Substitutions in a minibinder directed at a bacterial thioesterase

Target thioesterase: MNISRFCRRLGITVHAATVTKVVLSAPLVLNINHRETVFGGSASAVAILSAWTLLHLRLDATGLPHRLVIQENTMSYDKPITDDLRAVCMFDEETIWARFITILTRKRMARIHVTAILECDGDIVGRFAGSFVALVRQST

Starting 72-residue binder: MDSIAEELKKHGFTVDDDTTNSAEVDNGDDNEVVTFYPAKDKDGNRWIFMAVYDKDDPDEVLLFFALQLDAQ

A model of the two together, with the target as the first chain:
């Protein structure tokens, strides 16, 4: 498989990727092929990706070598997804972040909660909430 | 062994094996695994790859997303 072509087929667009905000868009075609999506489907995956990316960017900025895993996720859908999807993840709770980093540094493991919204045609169509666990990578 | 990480390395990406993460996604019917691969291309651009595959058949990729964080 040509990895170059493989990478170009994805259609995910990054509109923002900062330590406070990640905004991704995905074409509806990623939910195609079945009336039942395997994923509930690409919407959940795009939401998880937006949240994981934001937390990864924040953790990377600390210089801590880390693993970041999703522990729990909850999706709620207010409306059907009938067009291209936009996932918006924002996090600017610096007091919560500071406590998370303190615990992570001390105990080598900490949990943090993140939310995101899903938009379609400018309307909120769903919400994501997830619990992530970060672990400090040990080299000794 | 992670075949996606090996494929990315074969195509010139530097993949940090220690930050690759997996989680099962509960969709009610399937054991699907989500894995994230932070990576850099040969020009030093940062990428995040996300793969979803069936836990029982890890060679069959159901979904593959790639984000270039340093896109213009």
């Amino acid at each position: 498989m040509n990895i170059s072509r493989f990478c170009r087929r994805l259609g995910i667009t990054v509109h923002a990727a900062t330590v406070t905000k990640v905004v991704l868009s995905a074409p509806l075609v990623l939910n195609i092929n079945h009336r039942e999506t395997v994923f509930g489907g690409s919407a959940s995956a795009v939401a998880i990706l937006s949240a994981w990316t934001l937390l990864h960017l924040r953790l990377d900025a600390t210089g801590l070598p880390h693993r970041l895993v999703i522990q729990e996720n909850t999706m709620s859908y207010d409306k059907p997804i009938t067009d291209d999807l936009r996932a918006v993840c924002m996090f600017d709770e610096e007091t919560i972040w500071a406590r998370f980093i303190t615990i992570l540094t001390r105990k080598r493991m900490a949990r943090i909660h993140v939310t995101a919204i899903l938009e379609c045609d400018g309307d909120i169509v769903g919400r994501f909430a997830g619990s992530f666990v970060a672990l400090v990578r040990q080299s000794t | 062994m992670d075949s996606i990480a090996e494929e990315l390395k074969k195509h010139g990406f530097t993949v940090d094996d220690d930050t690759t993460n997996s989680a099962e996604v509960d969709n009610g019917d399937d054991n699907e695994v989500v894995t994230f691969y932070p990576a850099k291309d040969k020009d030093g651009n940062r990428w995040i790859f996300m793969a979803v595959y069936d836990k029982d058949d890890p060679d069959e990729v159901l979904l593959f997303f790639a984000l270039q964080l340093d896109a213009q």

The site centered on a target helix bearing Ala45, Ile48, Leu49, Trp52 and Thr53, which lay against the binder's sheet. It was flanked by the target's N-terminal segment, a loop containing Val38 and Phe39, and a strand running from His66 to Gln71. All structures and binding effects described here were computed, and none was measured. Each mutant was compared with the parent, the best design up to that point.

1. P38L+M50W altered two binder sheet positions: Pro38 had rested on target Trp52 and His56, and Met50 on target Ala45 and Leu49. The mutant complex was predicted to be far looser than the parent's. No reliable binding mode emerged, perhaps because the larger side chains did not fit against the helix.

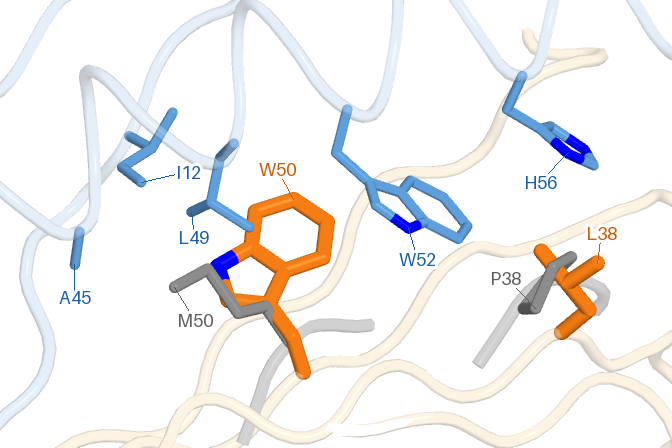
P38L+M50W near target Ala45, Leu49, Trp52 and His56, with old side chains in gray, new ones in orange and target residues in blue. Only one of the repeated predictions is pictured each time, with dashes for its possible hydrogen bonds; the discussion ignores those that don't recur across predictions.

2. N21E+F36Y replaced binder Asn21, which lay along target Arg67 to Val69 and hydrogen-bonded to the Leu68 backbone, and Phe36, which contacted target Ile48, Leu49 and Trp52. According to the prediction, the mutant bound much worse than the parent. Its placement was uncertain. Glutamate lacks asparagine's side-chain hydrogen-bond donor and tyrosine brings a hydroxyl to a nonpolar patch; either may have been costly.

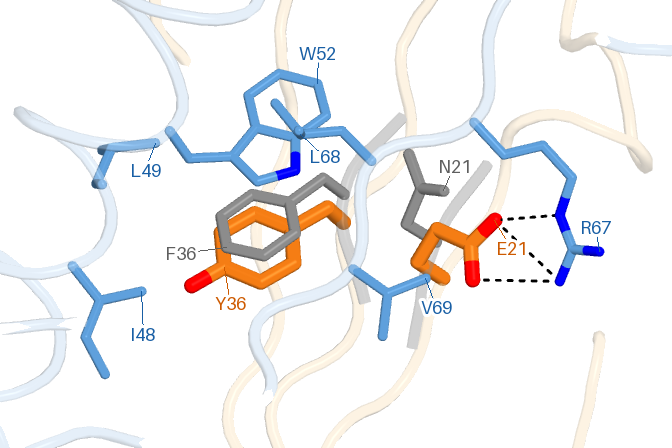
N21E+F36Y near target Ile48, Leu49, Trp52 and Arg67 to Val69.

3. V25Q+D30Q changed binder Val25, which grazed target Ser44 and Ile48, and Asp30, which grazed target Val38. The pair left the binder with stronger predicted binding and was carried forward. Gln25 packed against target Val38 and Phe39, and binder Val34 also gained Phe39, whereas Gln30 made no lasting contact. Glutamine's longer reach at position 25 may have helped engage this loop.

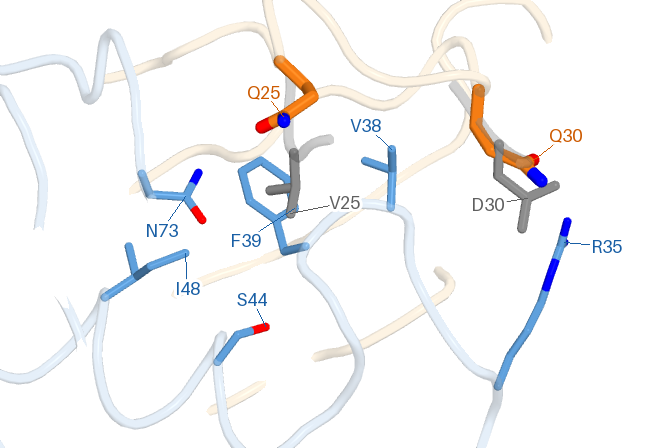
V25Q+D30Q near target Val38, Phe39, Ser44 and Ile48.

4. D26Q+P38F removed binder Asp26, close to the like-charged target Glu72, and Pro38, set against target Trp52 and His56. These substitutions tended to worsen modelled binding greatly. The mutant could not be placed with confidence. As in mutant 1, a bulkier residue at 38 may have crowded the helix, outweighing any relief of repulsion.

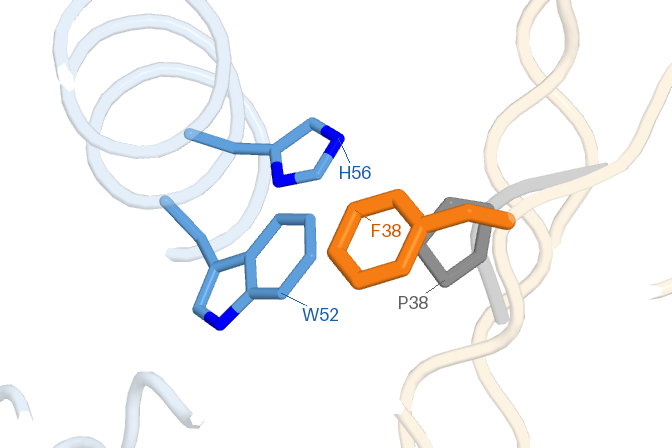
P38F, superposed on the parent's pose, beside target Trp52 and His56.

5. In S3I+A23S+A66S, binder Ser3 had made no stable contact, Ala23 had packed on target Ile70, and Ala66 had brushed target Leu10 and Ile12. The complex was predicted to be tighter than the parent's, and this mutant became the parent. Ser23 hydrogen-bonded to the backbone of target Ile70, while binder Ile3 stayed clear and Ser66 remained marginal. The new bond was a plausible cause, though it was not tested alone.

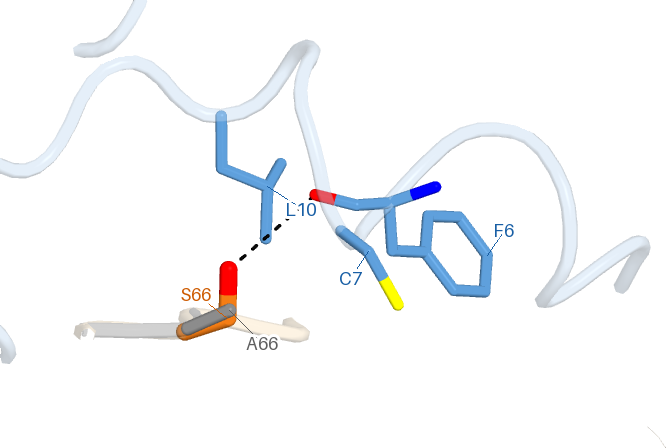
A66S near target Phe6, Cys7 and Leu10.

6. I4H+I48V+D59P involved binder Ile48, a sheet residue on target Trp52 and Thr53, and Ile4 and Asp59, which had no steady partners. The prediction had this mutant binding far worse than the parent. Val48 kept Trp52 but lost Thr53, His4 made no lasting contact, and Pro59 grazed target Asn2. Poorer packing at 48 may have contributed, as may disturbance of the binder's own fold.

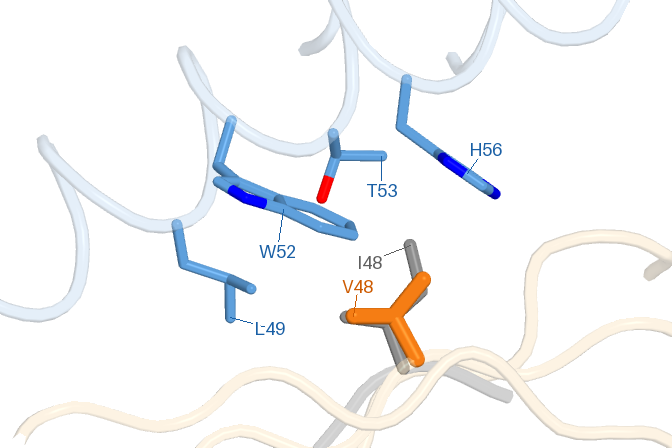
I48V near target Leu49, Trp52, Thr53 and His56.

7. F49Y+L69M exchanged binder Phe49, which touched target Cys7, and Leu69, which lightly met target Ala17, Thr53 and Leu57. The result was a much weaker binder in the model. With no dependable pose, contacts offered no explanation for the effect of these conservative substitutions.

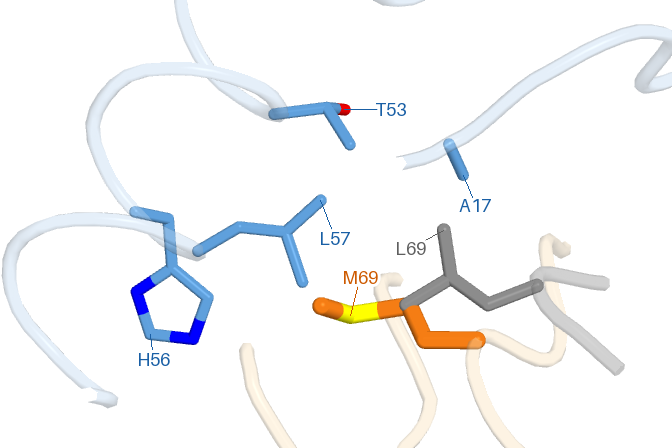
L69M near target Ala17, Thr53, His56 and Leu57.

8. D18W+I48L replaced binder Asp18, salt-bridged to target Arg137, and Ile48, on target Trp52 and Thr53. The pair sharply reduced predicted binding. Trp18 spread over target His66, Arg67, Val136 and Arg137, and Leu48 added target Leu49, but the binder shifted and its Glu32 lost a hydrogen bond to the target Val38 backbone. The extra packing apparently did not repay the lost polar interactions.

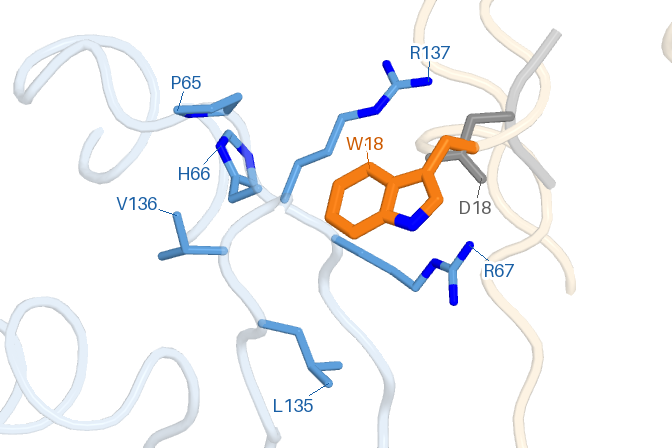
D18W near target His66, Arg67, Val136 and Arg137.

9. V34A+E60M altered binder Val34, on target Phe39, and Glu60, salt-bridged to target Arg35. The modelled complex was far looser than the parent's. Ala34 no longer reached Phe39, Met60 touched target Cys7, and the binder moved, parting its Glu32 from target Val38. Both substitutions removed a link to the same target loop, which probably loosened that side of the interface.

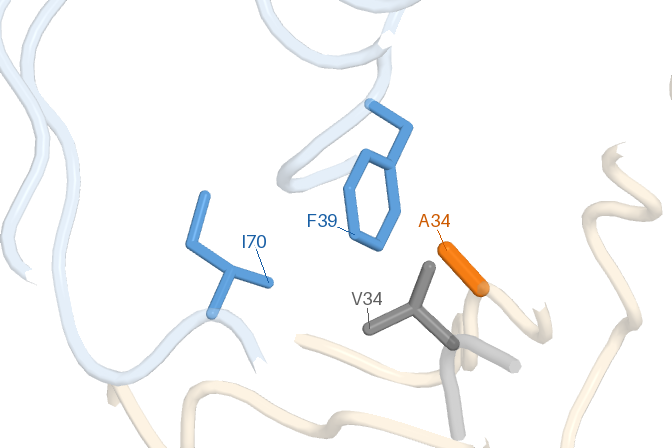
V34A near target Phe39 and Ile70.

10. L8M+S22P changed binder Leu8, a helix residue on target Ile3, and Ser22, a strand residue skimming target Val69. The mutant was predicted to bind worse than the parent. Met8 retained Ile3, but Pro22 made no stable contact and neighboring Asn21 lost its bond to the target Leu68 backbone. Proline, which lacks a backbone NH, may have distorted the binder strand.

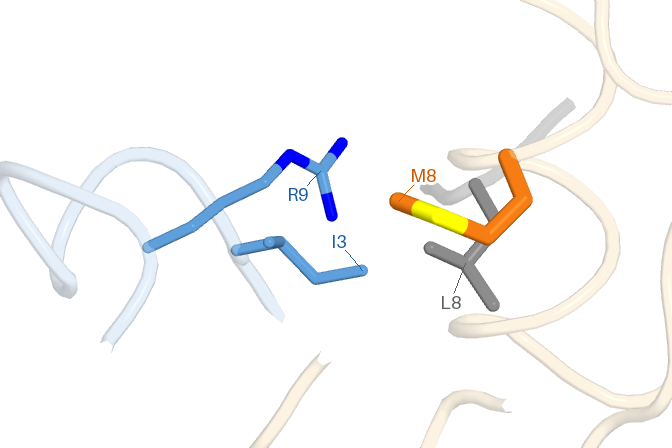
L8M near target Ile3 and Arg9.

11. Q25F+E32H replaced binder Gln25, on target Val38 and Phe39, and Glu32, which contacted target Thr37 and Val38 and hydrogen-bonded to the latter's backbone. The mutant was expected to be about as good a binder as the parent, which was retained. Phe25 packed on target Phe39, Ile48 and Ile70, while His32 touched Val38 without the bond. Nonpolar gains may have offset the polar loss.

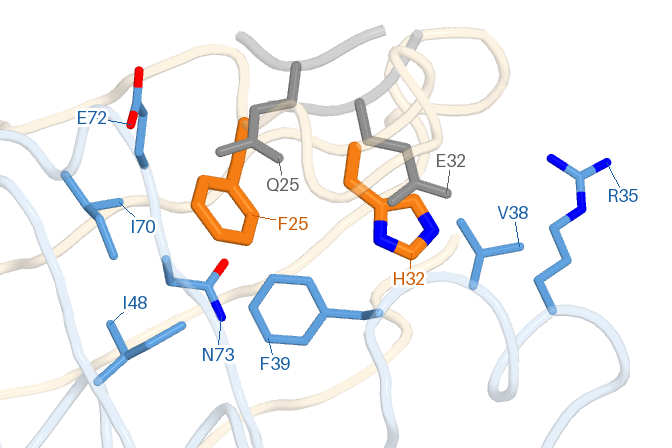
Q25F+E32H near target Val38, Phe39, Ile48 and Ile70.

12. F36Y+V61E+F65M involved binder Phe36, on target Ile48 and Trp52; Val61, without a steady contact; and Phe65, nestled among target Ile12, Ser42, Ala45, Val46 and Leu49. Together they greatly worsened computed binding. No convincing pose remained. F36Y, shared with mutant 2, was again suspect, but methionine may also have filled the pocket less well than a rigid ring.

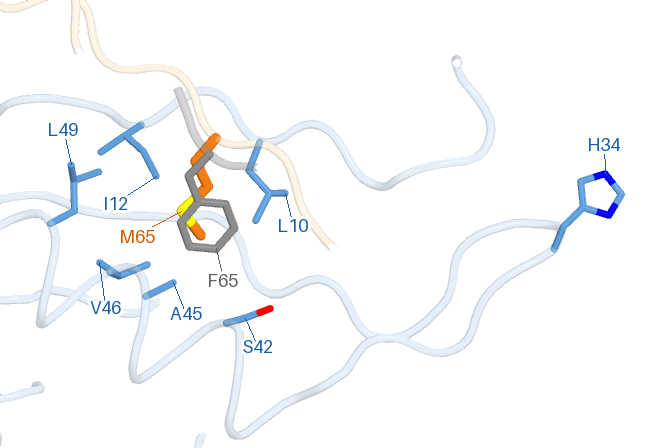
F65M near target Ile12, Ser42, Ala45, Val46 and Leu49.

13. F64I+Q68R changed binder Phe64, on target Ile3, Phe6 and Leu10, and Gln68, which grazed target Val14. The complex was predicted to be looser than the parent's. Ile64 touched target Phe6 and Arg9 and formed a backbone bond with Leu10, but lost Ile3; Arg68 remained peripheral. The smaller side chain probably covered the target's N-terminal segment less well.

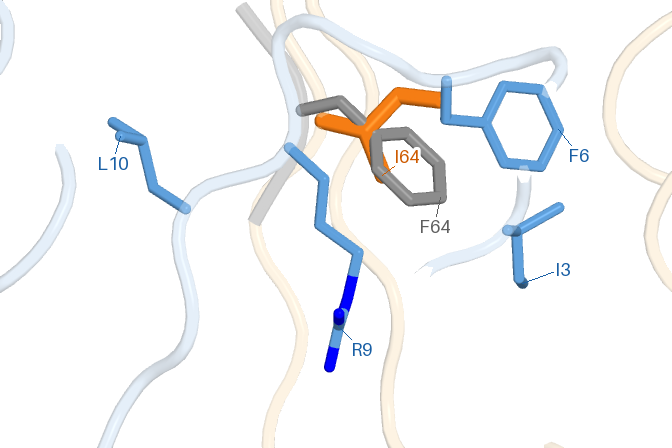
F64I near target Ile3, Phe6, Arg9 and Leu10.

14. L62V+F65Y+L69A altered binder Leu62, on target Thr37; Phe65, in its pocket by target Ala45 and Leu49; and Leu69, lightly against target Ala17, Thr53 and Leu57. By the prediction, the mutant bound much worse than the parent. Its position was unresolved. Burying a hydroxyl in the largely nonpolar pocket may have been unfavorable, although both shortened leucines could have contributed.

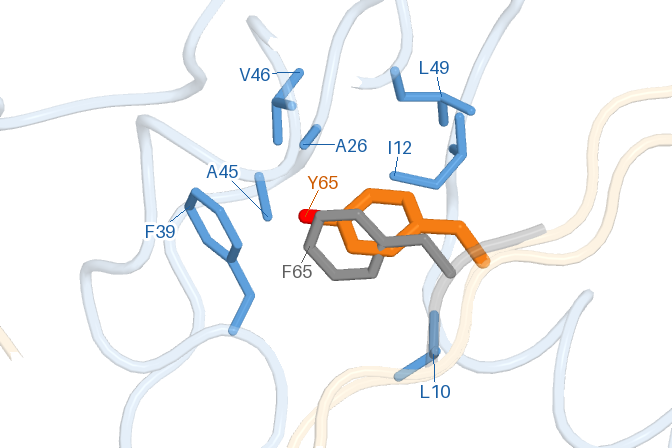
F65Y near target Ile12, Ala45, Val46 and Leu49.

15. Q30N+F64V shortened binder Gln30, which brushed target Val38, and Phe64, on target Ile3, Phe6 and Leu10. This gave a weaker binder in the model. Asn30 made no lasting contact and the pose shifted. Val64 touched target Cys7 and formed backbone bonds with Arg8 and Leu10, which seemingly did not compensate for losing Ile3 and Phe6.

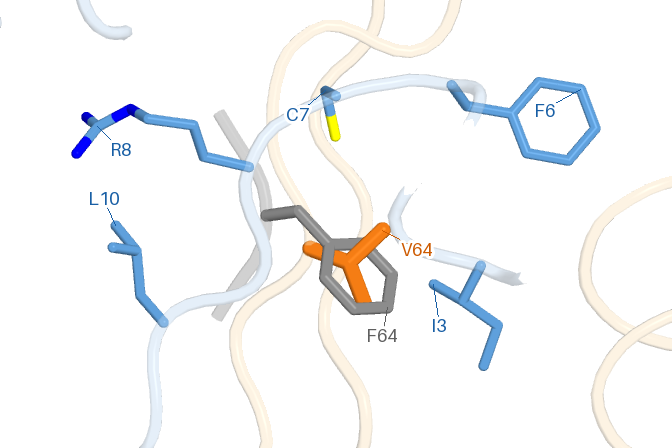
F64V near target Ile3, Phe6, Cys7, Arg8 and Leu10.

16. N21S+V34I replaced binder Asn21, hydrogen-bonded to the target Leu68 backbone, and Val34, on target Phe39. The pair improved predicted binding and was carried forward. Ser21 kept the bond and packed on Leu68, Ile34 kept Phe39, and the backbones of binder Asp17 and Asp18 gained hydrogen bonds to target Arg67. Serine may have let that loop settle closer, or isoleucine may have packed more fully.

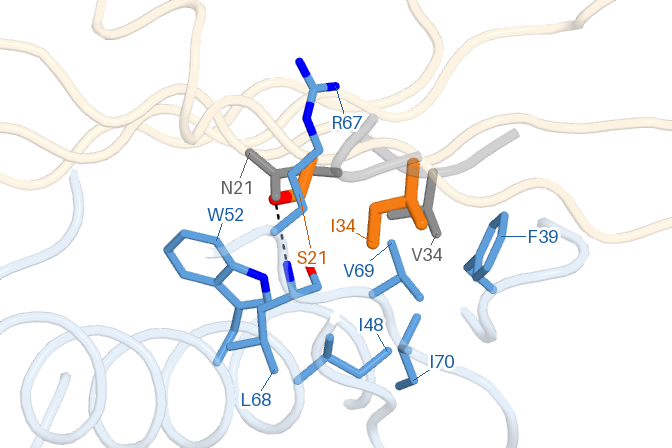
N21S+V34I near target Phe39, Arg67, Leu68 and Ile70.

17. D59S+F64L changed binder Asp59, which had no steady partner, and Phe64, now on target Ile3, Phe6 and Arg9. The predicted complex was far looser than the parent's. Ser59 grazed target Met1. Leu64 kept Phe6 and formed a backbone bond with target Leu10, but lost Ile3 and Arg9. As in mutants 13 and 15, an aliphatic residue seemed a poor replacement for the ring, though none was tested alone.

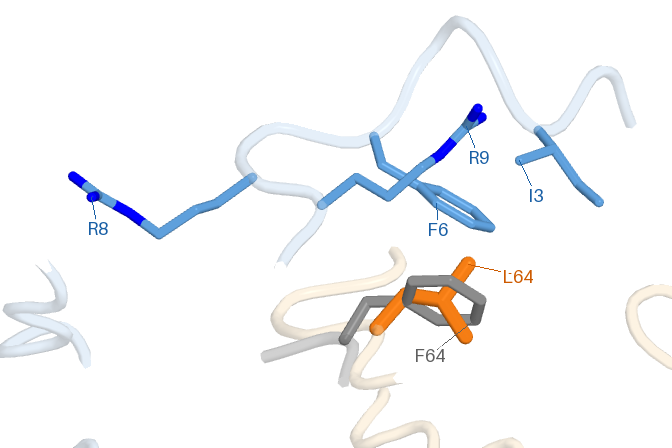
F64L near target Ile3, Phe6, Arg8 and Arg9.

The best design was mutant 16, which combined S3I+N21S+A23S+V25Q+D30Q+V34I+A66S and was predicted to bind far better than the starting binder.

Final sequence: MDIIAEELKKHGFTVDDDTTSSSEQDNGDQNEVITFYPAKDKDGNRWIFMAVYDKDDPDEVLLFFSLQLDAQ

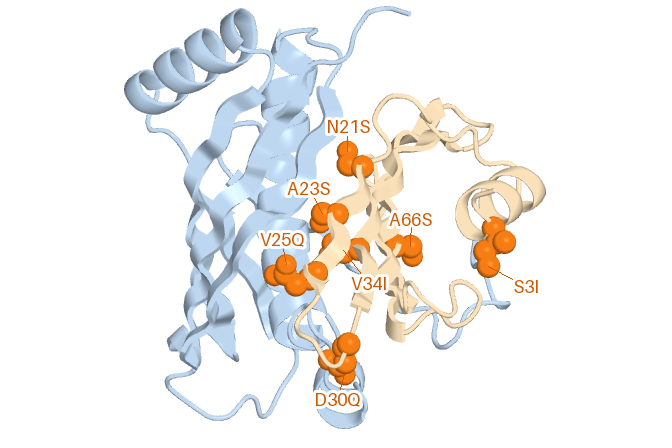
The final complex, with the target in pale blue, the binder in pale orange and the substituted side chains as orange spheres.

Because substitutions were made in groups, individual preferences remained inferences. The predictions favored a closely fitted nonpolar center, with binder Phe36, Pro38, Ile48 and Met50 against the target helix, Phe65 and Leu67 between target Ile12 and Leu49, and an aromatic ring at 64 over target Ile3 and Phe6. At the edges they favored small hydrogen-bonding residues at binder positions 21 and 23 for the backbone of target Leu68 and Ile70, and acidic residues at 18 and 60 for target Arg137 and Arg35. The target's Val38 and Phe39 were best served by a long side chain at binder position 25, glutamate at 32 and a branched nonpolar residue such as isoleucine at 34. The predictions disfavored mutants with added bulk at 38, tyrosine at 36 or 65, aliphatic residues at 64, proline at 22, or a hydrophobic residue in place of either of those two salt-bridging acids.